The target is the DUF6265 domain-containing protein from Parvularcula marina.

Target sequence: MGAGAMLMSSAFAQNKSTEWSLDELAWLEGCWEGPAFDGFAKECWVTGPGGHMTGLLQLEEEGKIVFTEIFHLADFEEGPSLRVKHFNADMTSWEEKDGFHAFKLQRTEPGLGVFSGLTLRLEEDGRQTIELVLTNNEGERWTEAIVYERVSGPAK

Starting minibinder sequence: MRLTLAELWAELRRLAEQGEPVTITVDVDDPDAPEDRRITRARATVWKSPRTGRQYAFVFLYRPDGPPVFVSYARLADLDR

Predicted complex (target, then binder):
């Protein structure tokens, strides 16, 4: 039984979509943890419709919540990006009500997401490496890495 | 409150010494920049690790037109370099 997939779904040129696919970031789903910013982070992701992923991060240090983050990774009207908002433990936000920070998605490969200023990589041993490009006000740039282990989170 | 960029960095260092996360929003006076790229406002959160003493910052710099300029999670000492 030859299942010849008719090419009806590829009627138009999709040049931009060949640079990235949100499906290649599906490995983010689940929970991760590791040291970050002199504290300890736990970060969890869920997958929604259309490849839209939603995540949260909790950073703690010395038994206190330093901050939390909520993420949305999706193909927004202005293009694909990872959006983040930050909150203090009392739920007051760092960004204004309508504000957020966004890392524009530039390219994906299996186990790799390259964004403006941020790279997410799934390592062969199952860890996640997050590389942040840092810049000072004199234009010097360097990269710092955060390394997570995948975990069966308390939500199990 | 209206600060130059240099005064902003100094204010963030001062606030981070308090330890707990502190968020500020301030107007910025950036007179040497072209008008269409001039920073006019900043929103930043800073904190310091009580264990290591390292200071951190998450800083958004706003222009009249265009997306905000993000100065990422760099340690505050590195932001002045």
């Amino acid at each position: 039984m030859g299942a010849g997939a008719m090419l009806m779904s590829s009627a138009f040129a999709q040049n931009k979509s060949t640079e990235w696919s949100l499906d290649e970031l599906a490995w983010l789903e689940g929970c991760w943890e590791g040291p970050a910013f002199d504290g300890f982070a736990k970060e969890c992701w869920v997958t929604g419709p259309g490849g839209h992923m939603t995540g949260l991060l909790q950073l703690e240090e010395e038994g206190k919540i330093v901050f939390t983050e909520i993420f949305h990774l999706a193909d927004f009207e202005e293009g694909p990006s990872l959006r983040v908002k930050h909150f203090n433990a009392d739920m007051t936000s760092w960004e204004e009500k309508d504000g957020f920070h966004a890392f524009k998605l530039q390219r994906t490969e299996p186990g790799l997401g390259v964004f403006s200023g941020l790279t997410l990589r799934l390592e062969e041993d199952g860890r996640q490496t997050i590389e942040l490009v840092l810049t000072n006000n004199e234009g010097e740039r360097w990269t710092e890495a955060i390394v997570y282990e995948r975990v069966s989170g308390p939500a199990k | 409150m209206r600060l130059t960029l240099a005064e902003l960095w100094a204010e963030l260092r001062r606030l981070a010494e308090q330890g707990e996360p502190v968020t500020i929003t301030v107007d910025v006076d950036d007179p040497d920049a072209p008008e269409d790229r001039r920073i006019t406002r900043a929103r930043a959160t800073v904190w310091k690790s009580p264990r290591t003493g390292r200071q951190y910052a998450f800083v958004f710099l706003y222009r009249p037109d265009g997306p905000p300029v993000f100065v990422s999670y760099a340690r505050l000492a590195d932001l002045d370099r």

All structures and binding outcomes here are computed predictions, and none has been measured.

## Round 1

What does Arg43→Met + Arg54→Lys, on the binder's second and third strands, do to the starting design?

Prediction: Binding is reduced. Arg43 originally hydrogen-bonds to the target's Ser93 and Trp94 backbone, which methionine's side chain cannot do, and Arg54 pairs with the target's Asp38. The variant cannot be placed reliably and, like every variant that ranks lower, is dropped.

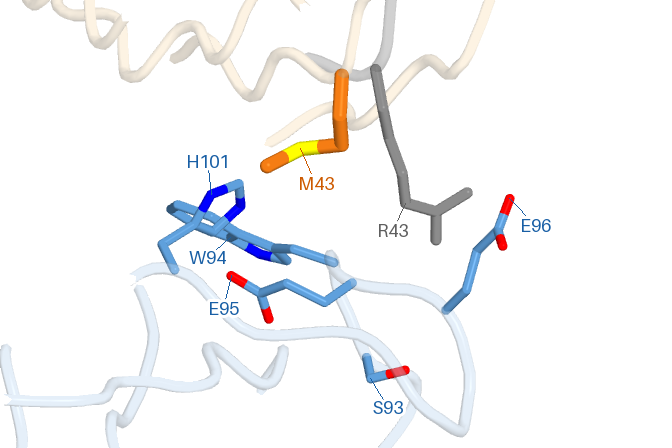
Arg43→Met near Ser93, Trp94 and Glu95, with the old side chain gray, the new one orange and target residues blue. Throughout, dashed lines are the polar contacts of just the one model drawn; only those that persist from model to model count as bonds in the text.

## Round 2

How does the third strand respond to Tyr56→Ile + Phe58→Met?

Prediction: Modelled binding falls, and the pose becomes uncertain. Two rings go at once: Tyr56, which packs on the target's Phe37 and hydrogen-bonds to its Asp38, and Phe58, which meets its His86 and Trp94.

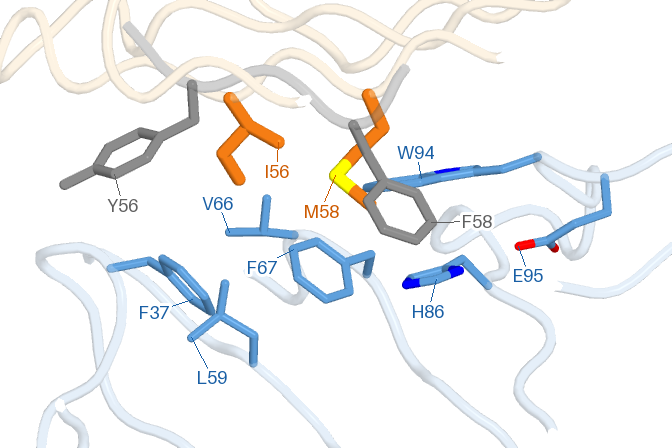
Tyr56→Ile + Phe58→Met near the target's Phe37, His86 and Trp94.

## Round 3

What follows from Tyr73→Val on the fourth strand?

Prediction: Binding is improved, making this the best design so far. Tyrosine's hydrogen bonds to the target's Glu69 and His86 disappear, while valine keeps contact with Phe37 and trades Leu132 for Trp94. The binder's Thr23 and Thr45 gain hydrogen bonds to the target's Asn88 and Trp94, so a smaller side chain may let the sheet settle better.

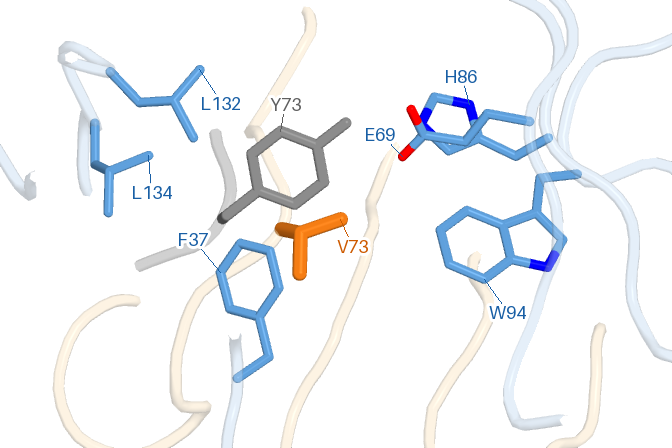
Tyr73→Val near the target's Phe37, Glu69, His86 and Trp94.

## Round 4

With Val73 in place, what comes of Thr23→Ala + Phe60→Leu, on the first and third strands?

Prediction: The pair reduces binding. Leu60 still touches the target's Glu95, but Ala23 loses threonine's hold on its Asn88 and Thr92. The binder's Thr45 also loses its hydrogen bond, suggesting that these polar links matter.

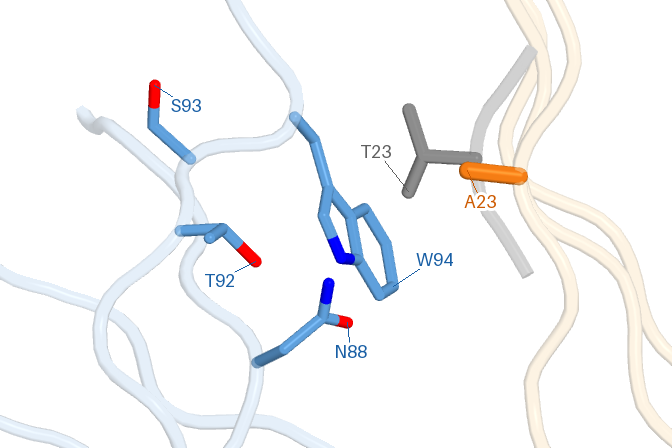
Thr23→Ala near the target's Asn88 and Thr92.

## Round 5

What happens with Arg41→Leu + Arg81→Glu, on the second strand and at the chain's end?

Prediction: Binding is greatly reduced, with no dependable pose. Leucine cannot make Arg41's salt bridge to the target's Glu96. Arg81 only grazes the target's Glu138 and Glu140, but a negative charge there could be repelled.

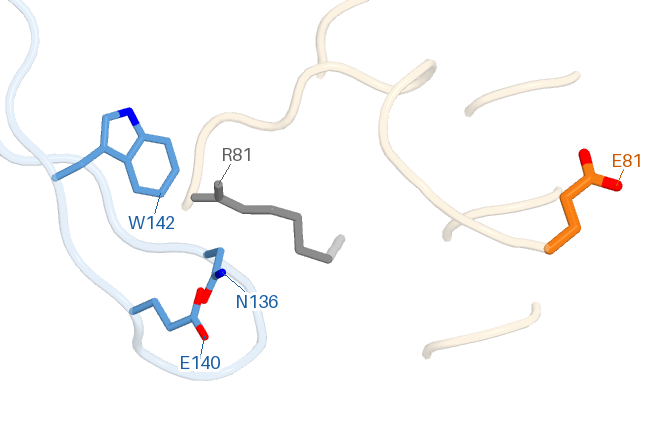
Arg81→Glu, overlaid on the earlier pose, near the target's Asn136 and Glu140.

## Round 6

How does Thr45→Glu + Leu79→Tyr fare, on the second strand and in the tail?

Prediction: Binding drops sharply, and the placement is unreliable. Thr45 packs on and hydrogen-bonds to the target's Trp94, a spot that may not suit a longer, charged side chain. Leu79 bonds to the target's Asn137 through its backbone, so tyrosine's part is unclear.

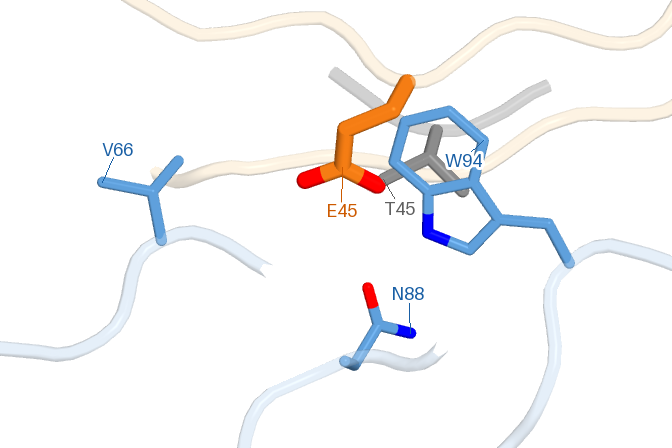
Thr45→Glu near the target's Asn88 and Trp94.

## Round 7

What is the effect of Trp9→Thr in the helix + Ala74→Trp in the tail?

Prediction: Binding is reduced. Trp74 packs against the target's Phe37, Leu134 and Glu144, far more contact than alanine makes, but Thr9 hardly reaches the Asn137 that Trp9 rests on. Added contact at one site does not guarantee a better design.

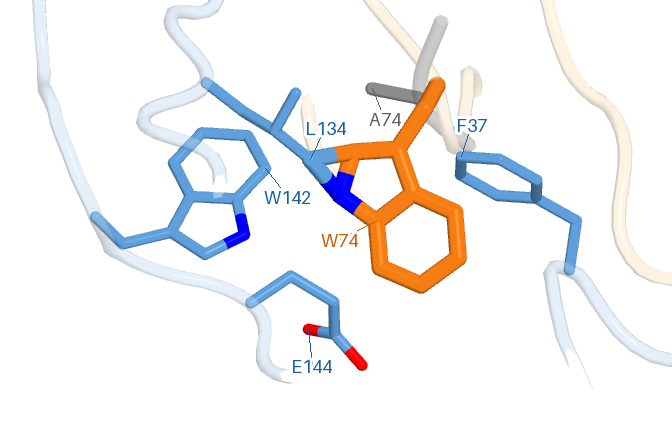
Ala74→Trp among the target's Phe37, Leu134, Trp142 and Glu144.

## Round 8

Where does Phe60→Tyr + Ala77→Leu, on the third strand and in the tail, lead?

Prediction: Binding improves, and both replacements join the best design so far. Tyr60 adds a hydrogen bond to the target's Glu95 and packing on its His101. Leu77 lies along the target's Asn136–Glu138 loop, where alanine had no lasting contact, and its backbone bonds to Asn137. The binder's Ala74 also gains a backbone bond to the target's Thr135. Either replacement could be responsible.

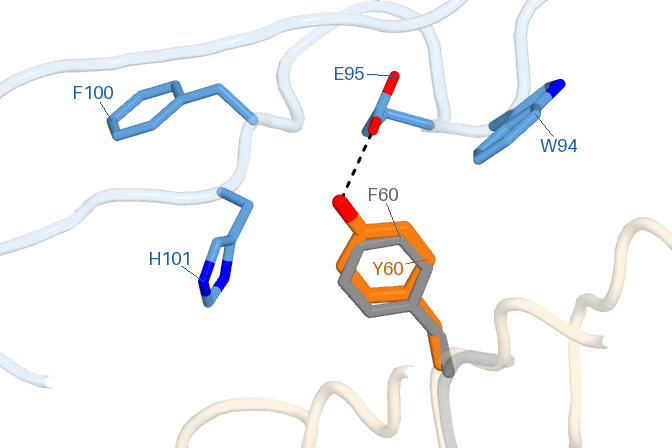
Phe60→Tyr near the target's Glu95 and His101.

## Round 9

What about Glu20→Tyr, in the loop after the helix, + Tyr62→Phe on the third strand?

Prediction: A large reduction in binding follows. Glu20's salt bridge to the target's Lys64 becomes mere packing, and Phe62, lacking the hydroxyl, only brushes the target's Glu96. The binder's Ala74 and Leu77 lose their backbone bonds too.

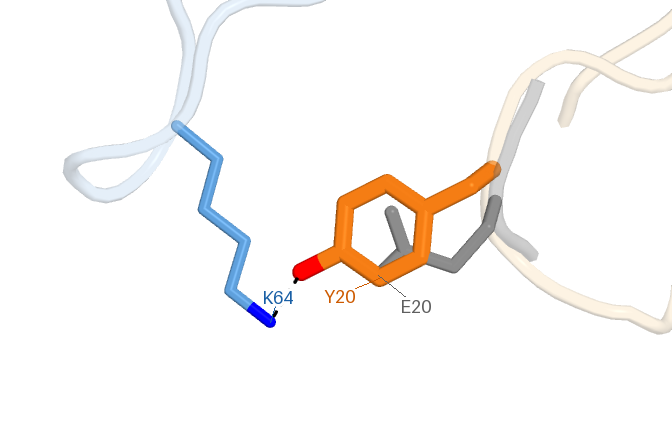
Glu20→Tyr beside the target's Lys64.

## Round 10

How does the fourth strand take Phe70→Arg + Ser72→Leu?

Prediction: Binding is much reduced. Phe70 packs on the target's His101, whereas arginine finds no stable partner. Leu72 touches the target's Thr135 but lacks the backbone bond that serine makes with it. Both losses may contribute.

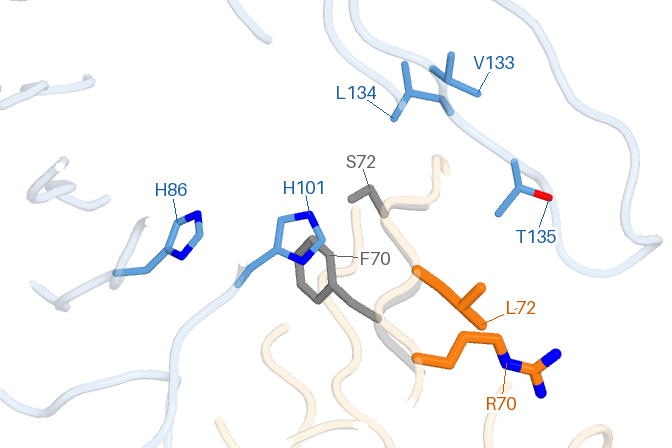
Phe70→Arg + Ser72→Leu near the target's His101 and Thr135.

## Round 11

What results from Arg43→Glu on the second strand + Leu79→Asn in the tail?

Prediction: Binding falls steeply, and the binder shifts. Glu43 touches the target's His101 instead of bonding to its Ser93 and Trp94 backbone, while Asn79 loses leucine's faint contact with Asn137. Glutamate cannot donate arginine's hydrogen bonds, and the target's nearby Glu95 and Glu96 may repel it.

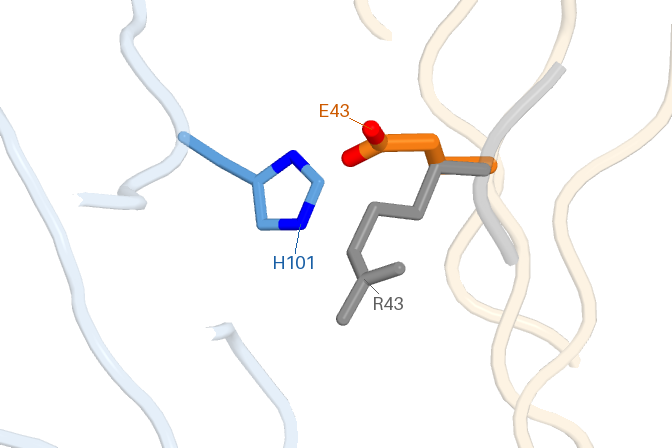
Arg43→Glu near the target's His101, with the old binder overlaid on the new pose.

## Round 12

What does Phe58→Leu do alone on the third strand?

Prediction: It greatly reduces binding. Phenylalanine spans the target's Phe37 and Trp94, but leucine reaches only Trp94, and the backbone bonds of the binder's Ala74 and Leu77 vanish. Hydrophobic character seems insufficient without the broad ring.

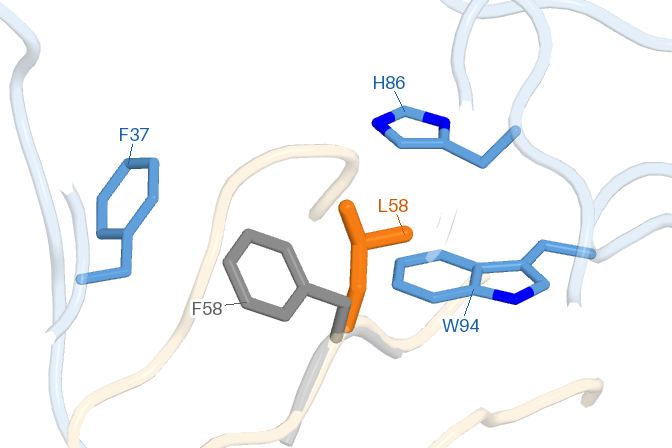
Phe58→Leu near the target's Phe37, His86 and Trp94.

## Round 13

And Thr45→Ile, alone on the second strand?

Prediction: Binding is strongly reduced. Isoleucine still packs on the target's Trp94 but cannot hydrogen-bond to it, and the binder's Trp47 loses contact with that ring. Threonine's hydroxyl and small size both plausibly matter.

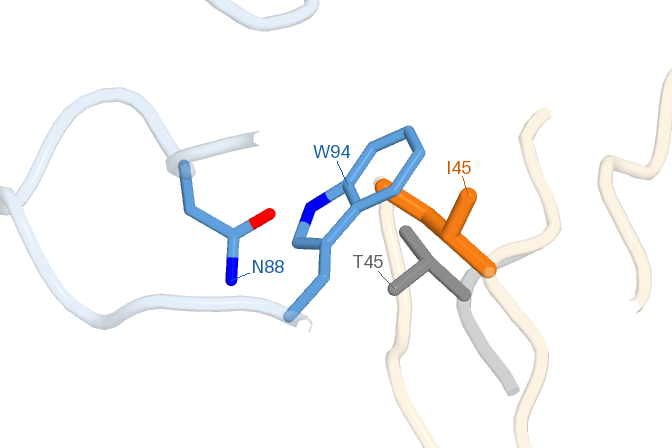
Thr45→Ile near the target's Asn88 and Trp94.

## Round 14

What changes with Pro21→Asp, just before the first strand, + Phe58→His?

Prediction: Binding declines. Asp21 gives up proline's packing on the target's Val66, and the neighbouring Glu20 loses its salt bridge. Like leucine, His58 keeps the target's Trp94 but misses Phe37, perhaps because its ring is smaller and more polar.

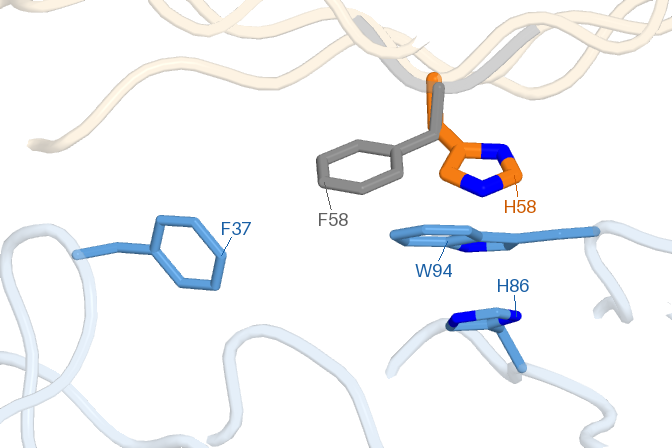
Phe58→His near the target's Phe37 and Trp94.

## Round 15

How does Phe70→Asp play out on the fourth strand?

Prediction: Binding is reduced by a wide margin, and the pose moves. Aspartate loses the ring's contact with the target's His101, and the binder's Ser72 loses its backbone bond to the target's Thr135. Together with Arg70, this suggests that neither charge substitutes for the ring.

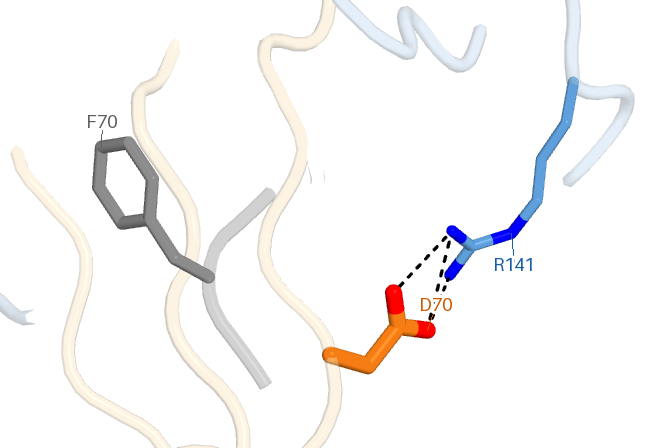
Phe70→Asp near the target's Arg141, with the old binder overlaid on the new pose.

## Round 16

What if the replacements are Phe58→His + Leu76→Ile, the latter in the tail?

Prediction: Binding is heavily reduced, with no trustworthy pose. Phe58's bridge between the target's Phe37 and Trp94 is again disturbed, as is Leu76's packing on its Asn137. Without a pose, contacts cannot explain why this fares worse than round 14.

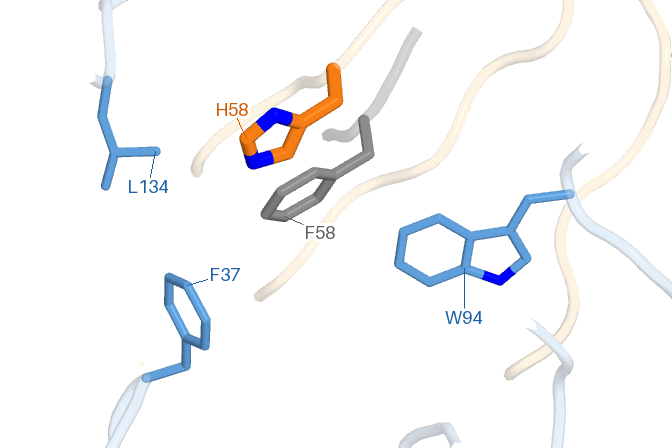
Phe58→His, overlaid on the earlier pose, near the target's Phe37 and Trp94.

## Round 17

What comes of Trp9→Met in the helix + Trp47→Tyr on the second strand?

Prediction: The reduction in binding is large. Met9 no longer holds the target's Asn137. Trp47 covers the target's Val66, Phe67 and Trp94, while tyrosine keeps only Val66, so both sites may need the larger ring.

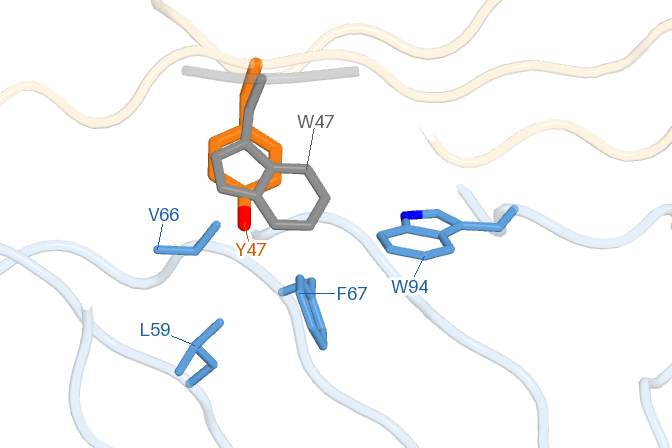
Trp47→Tyr near the target's Val66, Phe67 and Trp94.

## Round 18

What does Pro50→Arg, in the loop after the second strand, + Ser72→Arg on the fourth strand bring?

Prediction: Binding is improved, and both are kept. Arg72 retains the backbone bond to the target's Thr135 and adds packing on its Phe103, Leu132 and Leu134, probably through arginine's long hydrocarbon stem. Arg50 trades proline's packing on the target's Glu61 and Glu62 for a backbone bond to Glu61, though it sits near the like-charged Lys64. Their separate effects are unknown.

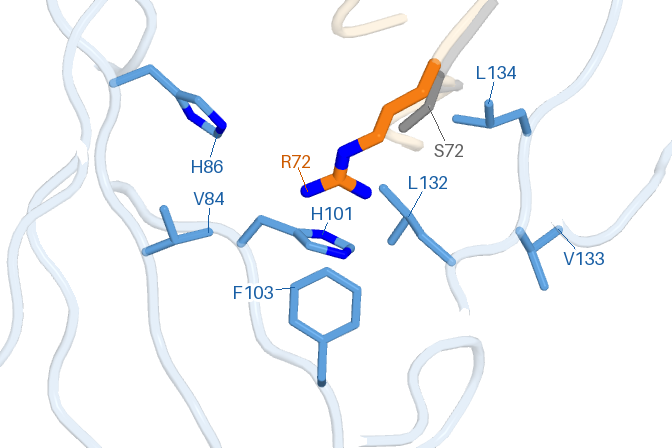
Ser72→Arg near the target's Phe103, Leu132 and Leu134.

## What the target wants

The best design overall carries Pro50→Arg + Phe60→Tyr + Ser72→Arg + Tyr73→Val + Ala77→Leu. Its predicted binding is greatly improved over the start, and its interface is modelled with confidence.

Final sequence: MRLTLAELWAELRRLAEQGEPVTITVDVDDPDAPEDRRITRARATVWKSRRTGRQYAFVYLYRPDGPPVFVRVARLLDLDR

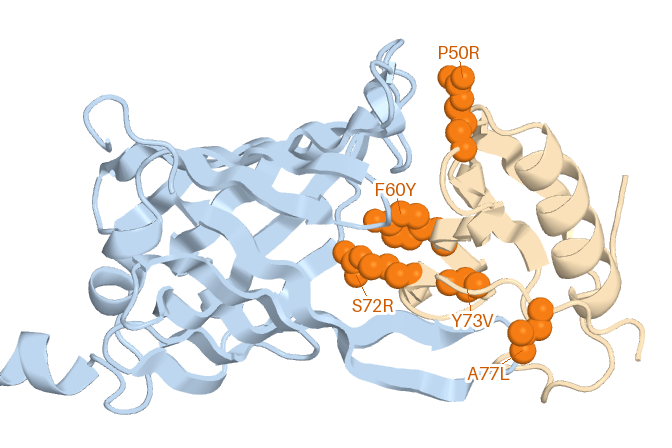
The final complex, with the target pale blue, the binder pale orange and the changed side chains as orange spheres.

The predictions favor aromatic binder residues over the target's exposed rings and hydrophobic patches: Trp47 on Val66 and Phe67, Tyr56 and Phe58 on Phe37, and Tyr60 and Phe70 around Trp94 and His101. They also favor precise polar partners: the binder's Thr45 and Arg43 for the target's Trp94, Thr23 for Asn88, and Glu20 for Lys64. Along the target's Leu132–Glu138 stretch, they favor backbone pairing, with long Arg72, compact Val73 and hydrophobic Leu77 on the binder.

Single replacements argue most clearly against leucine at binder position 58, isoleucine at 45, aspartate at 70 and a return to tyrosine at 73. Paired replacements suggest, less firmly, avoiding smaller side chains at 9 and 47 and the removal of charges that complement the target's.